# A nanobody against a helical WXG100 protein

The target is a protein from a Chloroflexota bacterium, possibly just one domain of it, and belongs to the WXG100 family of type VII secretion substrates.

Target sequence: MPEEFSVDPESLLRASARFSLESVELDAALARLRESLSALGDVCGDDEQGHTFGAAYKPNVAKLDKAMANLVEGLGGIGDAFDVMATNYLGGDSASQVRSR

The binder is a 120-residue nanobody, which starts as: QVQLVESGGGLVQPGGSLRLSCAASGFTVSDRQMSWVRQAPGEGFEWVSSIFKAGVIVDGDSAKGRFTTSRDDAKNTLYLQMSNLQPEDTGVYYCATGSSSSDDSGPVSWGQGTQVTVSS

A model of the two together, with the target as the first chain:
Amino acid sequence: MPEEFSVDPESLLRASARFSLESVELDAALARLRESLSALGDVCGDDEQGHTFGAAYKPNVAKLDKAMANLVEGLGGIGDAFDVMATNYLGGDSASQVRSR
Amino acid sequence: QVQLVESGGGLVQPGGSLRLSCAASGFTVSDRQMSWVRQAPGEGFEWVSSIFKAGVIVDGDSAKGRFTTSRDDAKNTLYLQMSNLQPEDTGVYYCATGSSSSDDSGPVSWGQGTQVTVSS
Repeated sequence: MPEEFSVDPESLLRASARFSLESVELDAALARLRESLSALGDVCGDDEQGHTFGAAYKPNVAKLDKAMANLVEGLGGIGDAFDVMATNYLGGDSASQVRSR
Repeated sequence: QVQLVESGGGLVQPGGSLRLSCAASGFTVSDRQMSWVRQAPGEGFEWVSSIFKAGVIVDGDSAKGRFTTSRDDAKNTLYLQMSNLQPEDTGVYYCATGSSSSDDSGPVSWGQGTQVTVSS
């Protein structure tokens, strides 16, 4: 019976898979957003209202796109980190010392 | 450039079997976590299984006991053998790779998917 906390490599791998899935879901959402925006084409007109809308709209869309892309990368990176931690447990000192501590 | 191409989907009757393939290029499948995910129409993604860099396979709840994930490093291909398929298994199946900090190639990559339809 373990007296100390031990790391379960499968739990780390399940967490890795969860973060990787979240990254995929966000990337798919970003791809759908980009497709929707592309399908609309250039909706900004050349008149004064169209120019004013475009000047506010286009930079904010670009900021959102970059923020989502950064989140996709961050979630994937967390997933990889958990994979590396689990791999280190399985490949490193796998003697019961780590698990019995 | 990382590319993933899924194939092997189709129409089967309940209880049937299918083998999906995911041909990878631009990276080595053993260097990254690889996953199968699926999406039923109008639903979010559901995790099916993963095979990790060390070769360990972890199945999601819906796949346990019925689906087998494997990797052929010589062909750089990931497989999903599905058996005892039921209508609730209907959806588009995607393979996905996790990010790798060692190659800076971006966070994740996923293919176009392959349709699996289980109907009588």

The site is a helical surface, formed by target residues from E10 to R32 and from V72 to L90. It mixes hydrophobic side chains (L13, L21, V24), small polar ones (S16, S20) and acids (D27, D80, D83). The nanobody meets it with its three CDR loops and part of its framework.

Numbering is sequential along each chain and follows no antibody scheme. All structures and effects on binding here are computed, so they are plausible estimates rather than measurements. Each mutant is made from the running best and compared with it.

## CDR2 and the surrounding surface

Is the starting binder improved by Q33D, S50F and V108M? It appears not; predicted binding worsens sharply. Originally, binder Q33 hydrogen-bonds to target S16 and S20, S50 grazes target A17, and V108 rests on target S23 and V24. The mutant has no reliable modelled position. Aspartate may be too short, or the larger side chains may crowd the helix, but their effects cannot be separated.

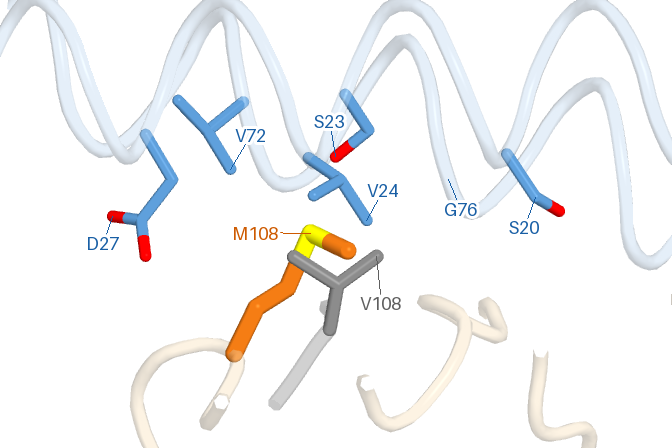
V108M is shown near target S23, V24 and D27, with the old side chain gray, the new one orange and target residues blue. Dashes in these pictures mark polar contacts in a single prediction; some don't hold up in repeat predictions, and the text doesn't count them.

How do K53R, I57T and V58L affect affinity? Predicted affinity increases. Binder K53 forms a salt bridge with target D80, while R53 bridges to both D80 and D83, plausibly because its broad guanidinium group can span neighbouring acids. L58 keeps valine's packing on target L13 and R14 and also reaches E10. Position 57 makes no lasting contact either way, and binder V37 loses target L21. No replacement can be credited alone, and all three are carried forward.

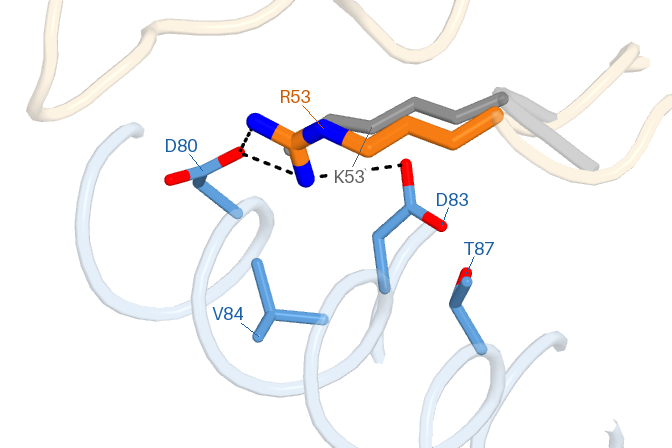
K53R is shown with target D80, D83, V84 and T87.

Do F52R, R53Y and S99T together gain affinity? No, they greatly reduce predicted affinity. The mutant cannot be placed with confidence. It puts a charge where binder F52 lies against target L13 and D83, and removes the charge pairing with target D80 and D83. Either could be costly, as could branching at S99, which sits against target G76.

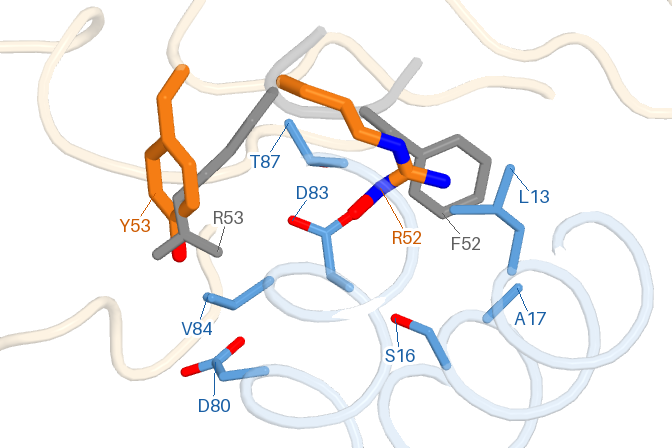
F52R and R53Y are shown with target L13, D80 and D83.

Is the S50I, V56L, L58F mutant worse at binding than the running best? No, they are predicted to be comparable. Binder I50 packs on target A17, which serine only grazes. L56 still meets target L13, and F58 still covers E10, L13 and R14. Elsewhere, Q33 gains a hydrogen bond to target D83 and R53 reaches V84, while S99 leaves G76. The extra bulk seems tolerated but unrewarded, and is not kept.

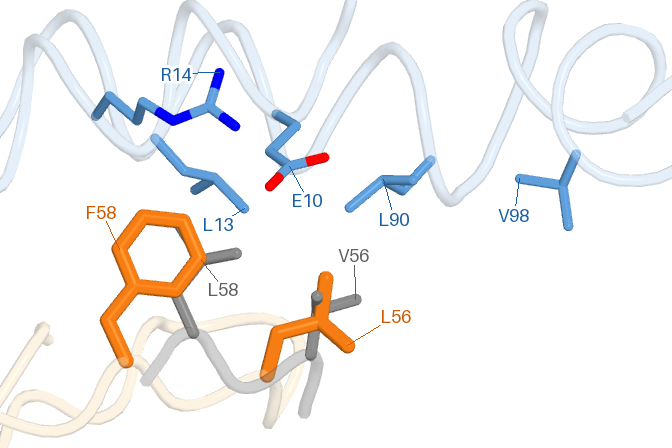
L58F and V56L are shown with target E10, L13, R14 and L90.

Is the binder improved by F52Q, S99N and S100D? It appears not; predicted binding is much weaker, and no dependable pose emerges. Glutamine takes away the ring that covers target L13, asparagine enlarges the residue against target G76, and aspartate brings a negative charge to a position that brushes target D80. Lost packing, crowding and repulsion are all possible causes.

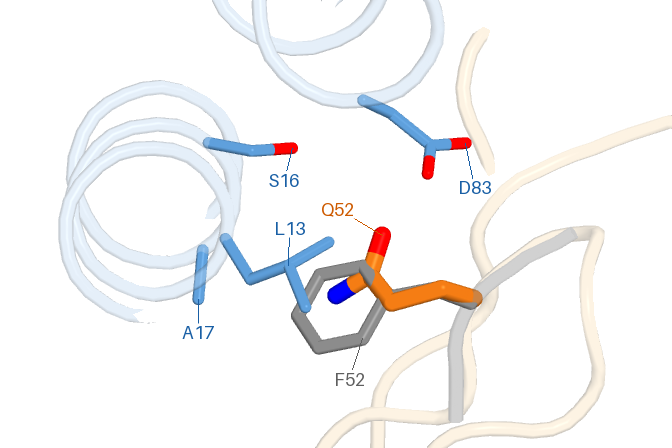
F52Q is shown with target L13, S16, A17 and D83.

What do S50L, R53Y and G106D do to affinity? Predicted affinity falls steeply, and the model cannot settle on a complex. Before replacement, binder S50 hardly meets target A17 and G106 has no stable partner. R53Y again removes the salt bridges to target D80 and D83, making it a natural suspect, though it is never tested alone.

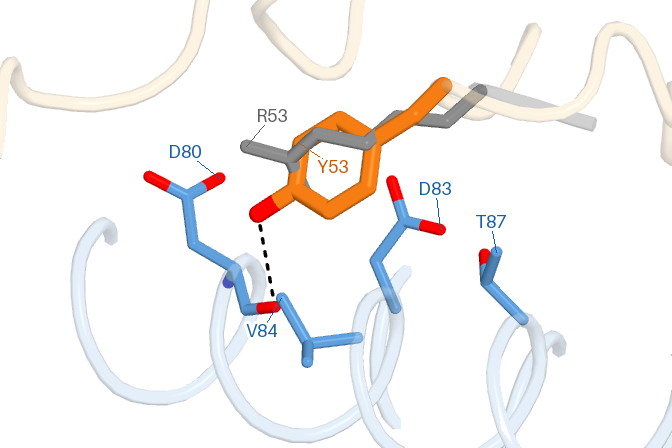
R53Y is shown with target D80, D83, V84 and T87.

## CDR3 and CDR1 beside the target's serines

Is G98A a gain-of-affinity replacement? Yes, predicted affinity improves. Binder G98 has no steady contact, whereas alanine's methyl group packs on target S20. Binder A96 now meets target V24, and R53 adds packing on V84 and a hydrogen bond to the D80 backbone. In exchange, S99 leaves target G76 and S101 loses its backbone bond to D80. The methyl probably fills a small gap, and may also stiffen CDR3. A98 joins the running best.

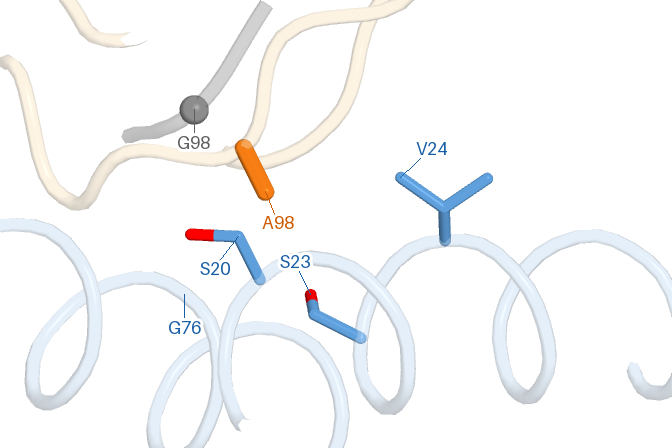
G98A is shown with target S20, S23, V24 and G76.

Does the Q33Y, A54T, A98V mutant bind worse than the running best? Yes, it is predicted to be far worse, with no trustworthy pose. In the running best, binder Q33 hydrogen-bonds to target S16, S20 and D83, A98 also touches S20, and A54 skims T87 and L90. Enlarging both residues beside target S20 may overfill that space.

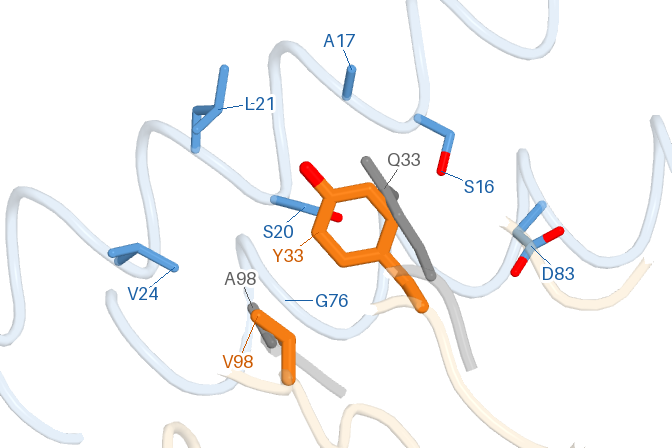
Q33Y and A98V are shown with target S16, S20, V24 and D83.

Is the binder improved by Q33E, M34I and S101P? It appears so; predicted binding strengthens. Binder E33 keeps the hydrogen bonds to the side chains of target S16 and S20 and packs on S16. However, it loses the bonds to the S16 backbone and to D83, whose like charge is now close by. Positions 34 and 101 have no steady contact before or after. Binder S99 gains packing on target D80, while R53 and P107 shed some contacts.

These contacts do not clearly explain the gain. A carboxylate may accept the serines' hydrogen bonds better, or I34 and P101 may help shape the loops. All three are carried forward.

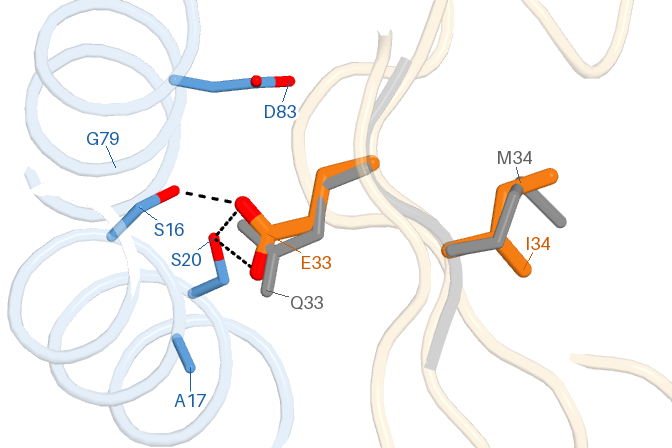
Q33E and M34I are shown with target S16, S20 and D83.

## The L13 patch and the centre of the site

How does L58Y affect affinity? Predicted affinity drops a long way. Binder L58 packs on target E10, L13 and R14. Tyrosine keeps only R14, to which it adds a hydrogen bond, and E33 gains a backbone bond to target D83. These bonds apparently cannot repay the lost packing. A ring alone is unlikely to be the problem, since F58 keeps that packing in the earlier, comparable mutant.

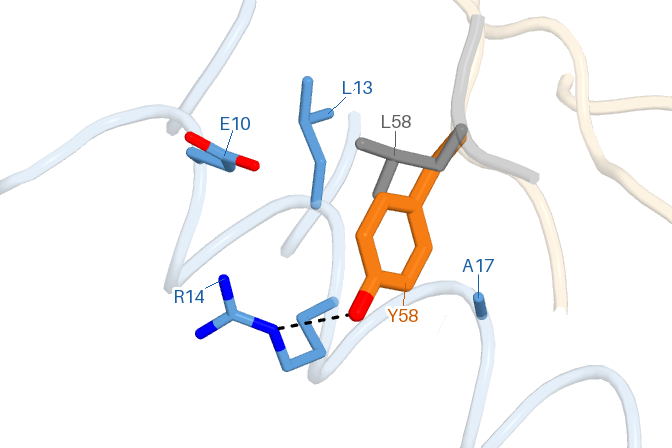
L58Y is shown with target E10, L13, R14 and A17.

Is the combination E33N, F52L and A96G a gain in affinity? No, predicted affinity is far lower, and the binder's placement becomes uncertain. Each replacement shrinks a contacting side chain: E33 at target S16 and S20, F52 at L13 and D83, and A96 at V24. The interface may be left underfilled in several places at once.

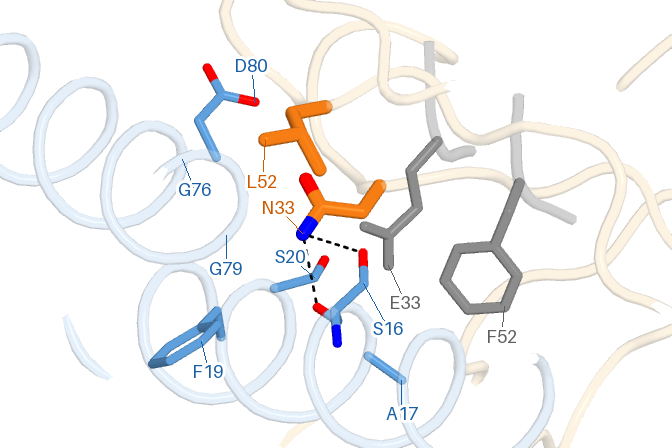
E33N and F52L are shown with target S16, A17, S20 and G79.

Is the E33Y, A54T, A98V mutant a weaker binder than the running best? Yes, much weaker in the prediction, and without a credible pose. The same three residues also fare badly in the earlier Q33 background, so I34 and P101 do not rescue them. Crowding around target S16 and S20 remains a reasonable inference.

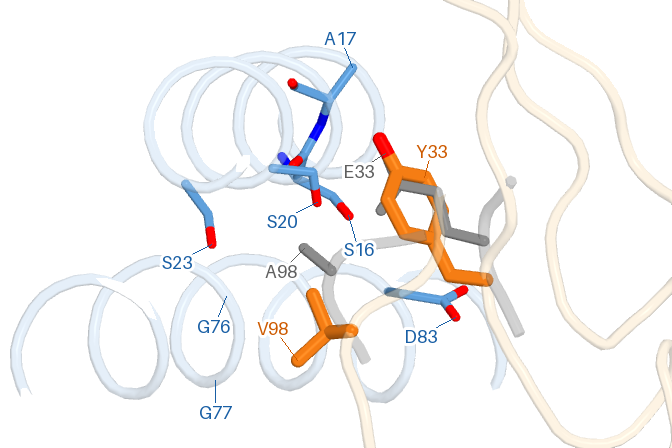
E33Y and A98V are shown with target S16, S20, G76 and D83.

Is the binder improved by A98G? It appears not; predicted binding worsens. Without the methyl, position 98 loses target S20, binder A96 leaves V24, and S99 leaves D80. New contacts from P101 to target D80 and from the E33 backbone to D83 evidently do not compensate. This reversal supports the value of alanine in a second background.

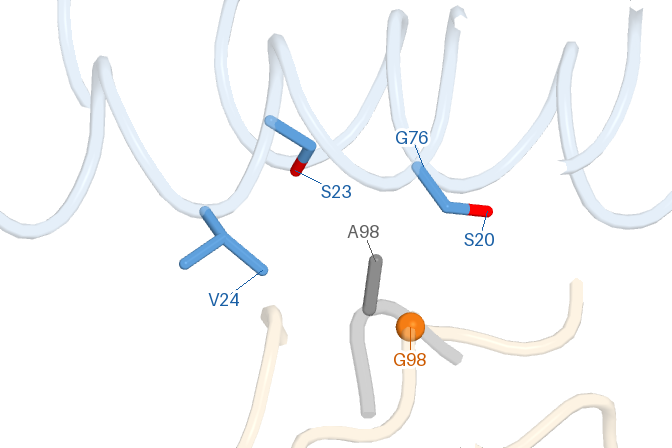
A98G is shown with target S20, S23, V24 and G76.

What is the effect of A54V, V56F and L58F on affinity? Predicted affinity decreases greatly. Binder V54 packs on target T87, which alanine only skims, and F56 adds L90 to its contact with L13. Yet F58 keeps only target R14, giving up E10 and L13 just as Y58 does. Small shifts also occur along CDR3. Since F58 keeps its partners when paired with L56, the larger F56 may be displacing it, though the backgrounds differ too.

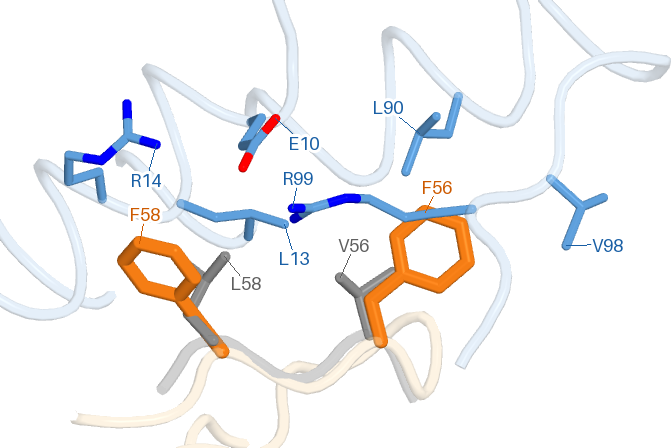
L58F and V56F are shown with target E10, L13, R14 and L90.

## CDR1 between the target's helices

Do V29I, E33A and A54T add up to a gain in affinity? No, they cut predicted affinity heavily. Binder A33 touches target D83 through packing and a backbone bond, but cannot hydrogen-bond to S16 and S20. T54 packs on target T87, and position 29 stays out of contact. Binder A98 gains target G76, but A96 and V108 both lose V24, and R53 loses a backbone bond to D83. The damage seems to extend beyond the serines.

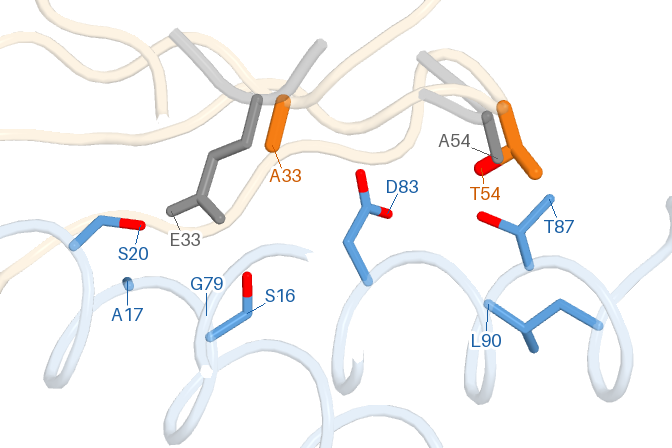
E33A and A54T are shown with target S16, S20, D83 and T87.

Is the V29I, E33A, P101S mutant worse at binding than the running best? Yes, it is predicted to be worse, though less so than the previous mutant. Binder A33 again trades the target serines for D83, and neither position 29 nor 101 makes steady contact. CDR3 loses packing on target S20, V24 and D80 while gaining some on S23, V72 and G76. The shared loss of serine hydrogen bonds is a likely cause in both mutants, although E33A is not isolated.

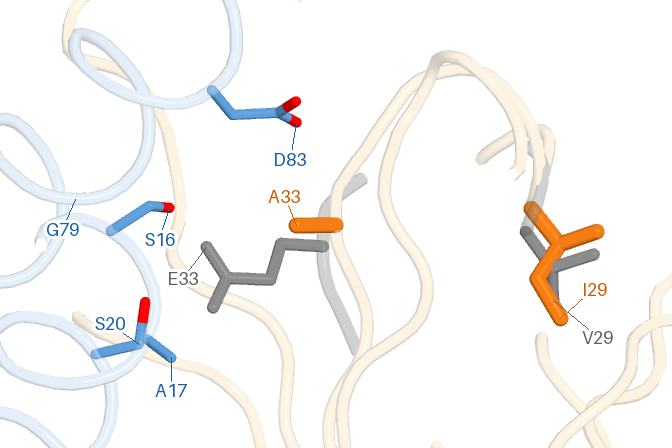
E33A and V29I are shown with target S16, S20 and D83.

Is the binder improved by R32L, F52L and A96G? It appears not; predicted binding is far poorer, and no pose is convincing. Binder R32 only brushes target D83, but its charge may suit that acidic area. F52L and A96G again trim the side chains facing target L13 and V24. This pair now accompanies a large loss even with E33 intact, which casts suspicion on it without singling out either member.

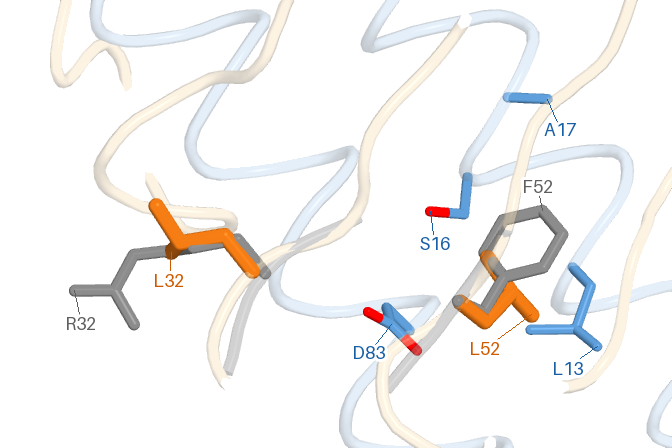
F52L and R32L, laid onto the earlier design's pose, are shown with target L13, S16, A17 and D83.

How does E33F affect affinity? Predicted affinity decreases sharply. The ring packs widely, on target S16, S20, G79, D80 and D83, but cannot make glutamate's hydrogen bonds to the serines. Binder F45 and A98 gain contacts, while A96 loses target V24. Even with the like charge near D83 removed, a hydrophobic ring seems a poor match for these polar partners.

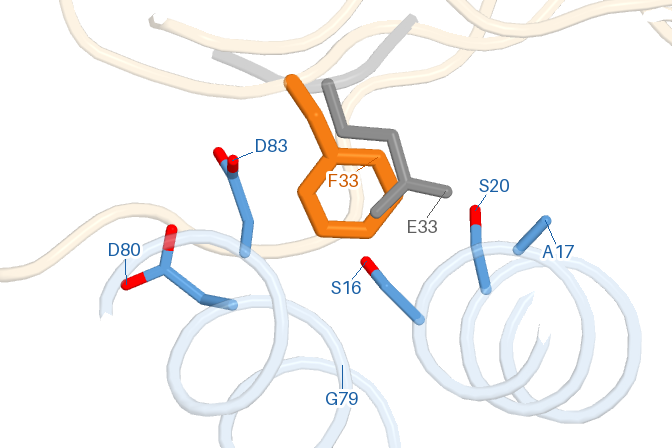
E33F is shown with target S16, S20, G79, D80 and D83.

## What the target wants from a binder

The best design overall carries Q33E, M34I, K53R, I57T, V58L, G98A and S101P. It is predicted to bind far better than the start, with moderate confidence in the modelled interface.

Its sequence is: QVQLVESGGGLVQPGGSLRLSCAASGFTVSDREISWVRQAPGEGFEWVSSIFRAGVTLDGDSAKGRFTTSRDDAKNTLYLQMSNLQPEDTGVYYCATASSPSDDSGPVSWGQGTQVTVSS

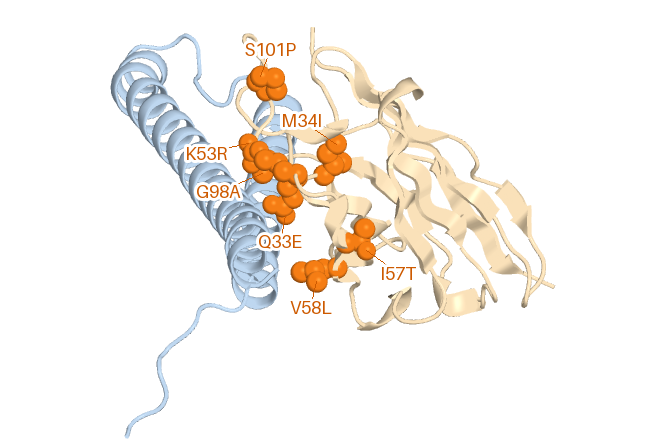
The final complex is shown with the target pale blue, the binder pale orange and the side chains that differ from the start as orange spheres.

At the centre, the predictions favor glutamate or glutamine at binder position 33, polar and long enough to hydrogen-bond to target S16 and S20. Alanine at 98 supplies a small side chain against S20 and is the one gain shown in isolation. Arginine at 53 suits target D80 and D83.

Around target L13, they favor hydrophobic cover from F52, V56 and L58, with position 58 also reaching E10 and R14. Further along the helix, binder A96, V108 and W110 cover target V24, and framework residues W47 and F45 pack on A17, L21 and A28, although the framework contacts of W47, F45 and W110 are untested by replacement.

The clearest things to avoid are phenylalanine at 33, tyrosine at 58 and glycine at 98. Mutants that shorten residue 33, replace F52, remove the charge at 53, or enlarge 33 and 98 together also fare badly in the predictions, but that evidence comes only from combined replacements. Extra bulk and extra contacts seem to help little when they displace the serine hydrogen bonds or the packing on L13.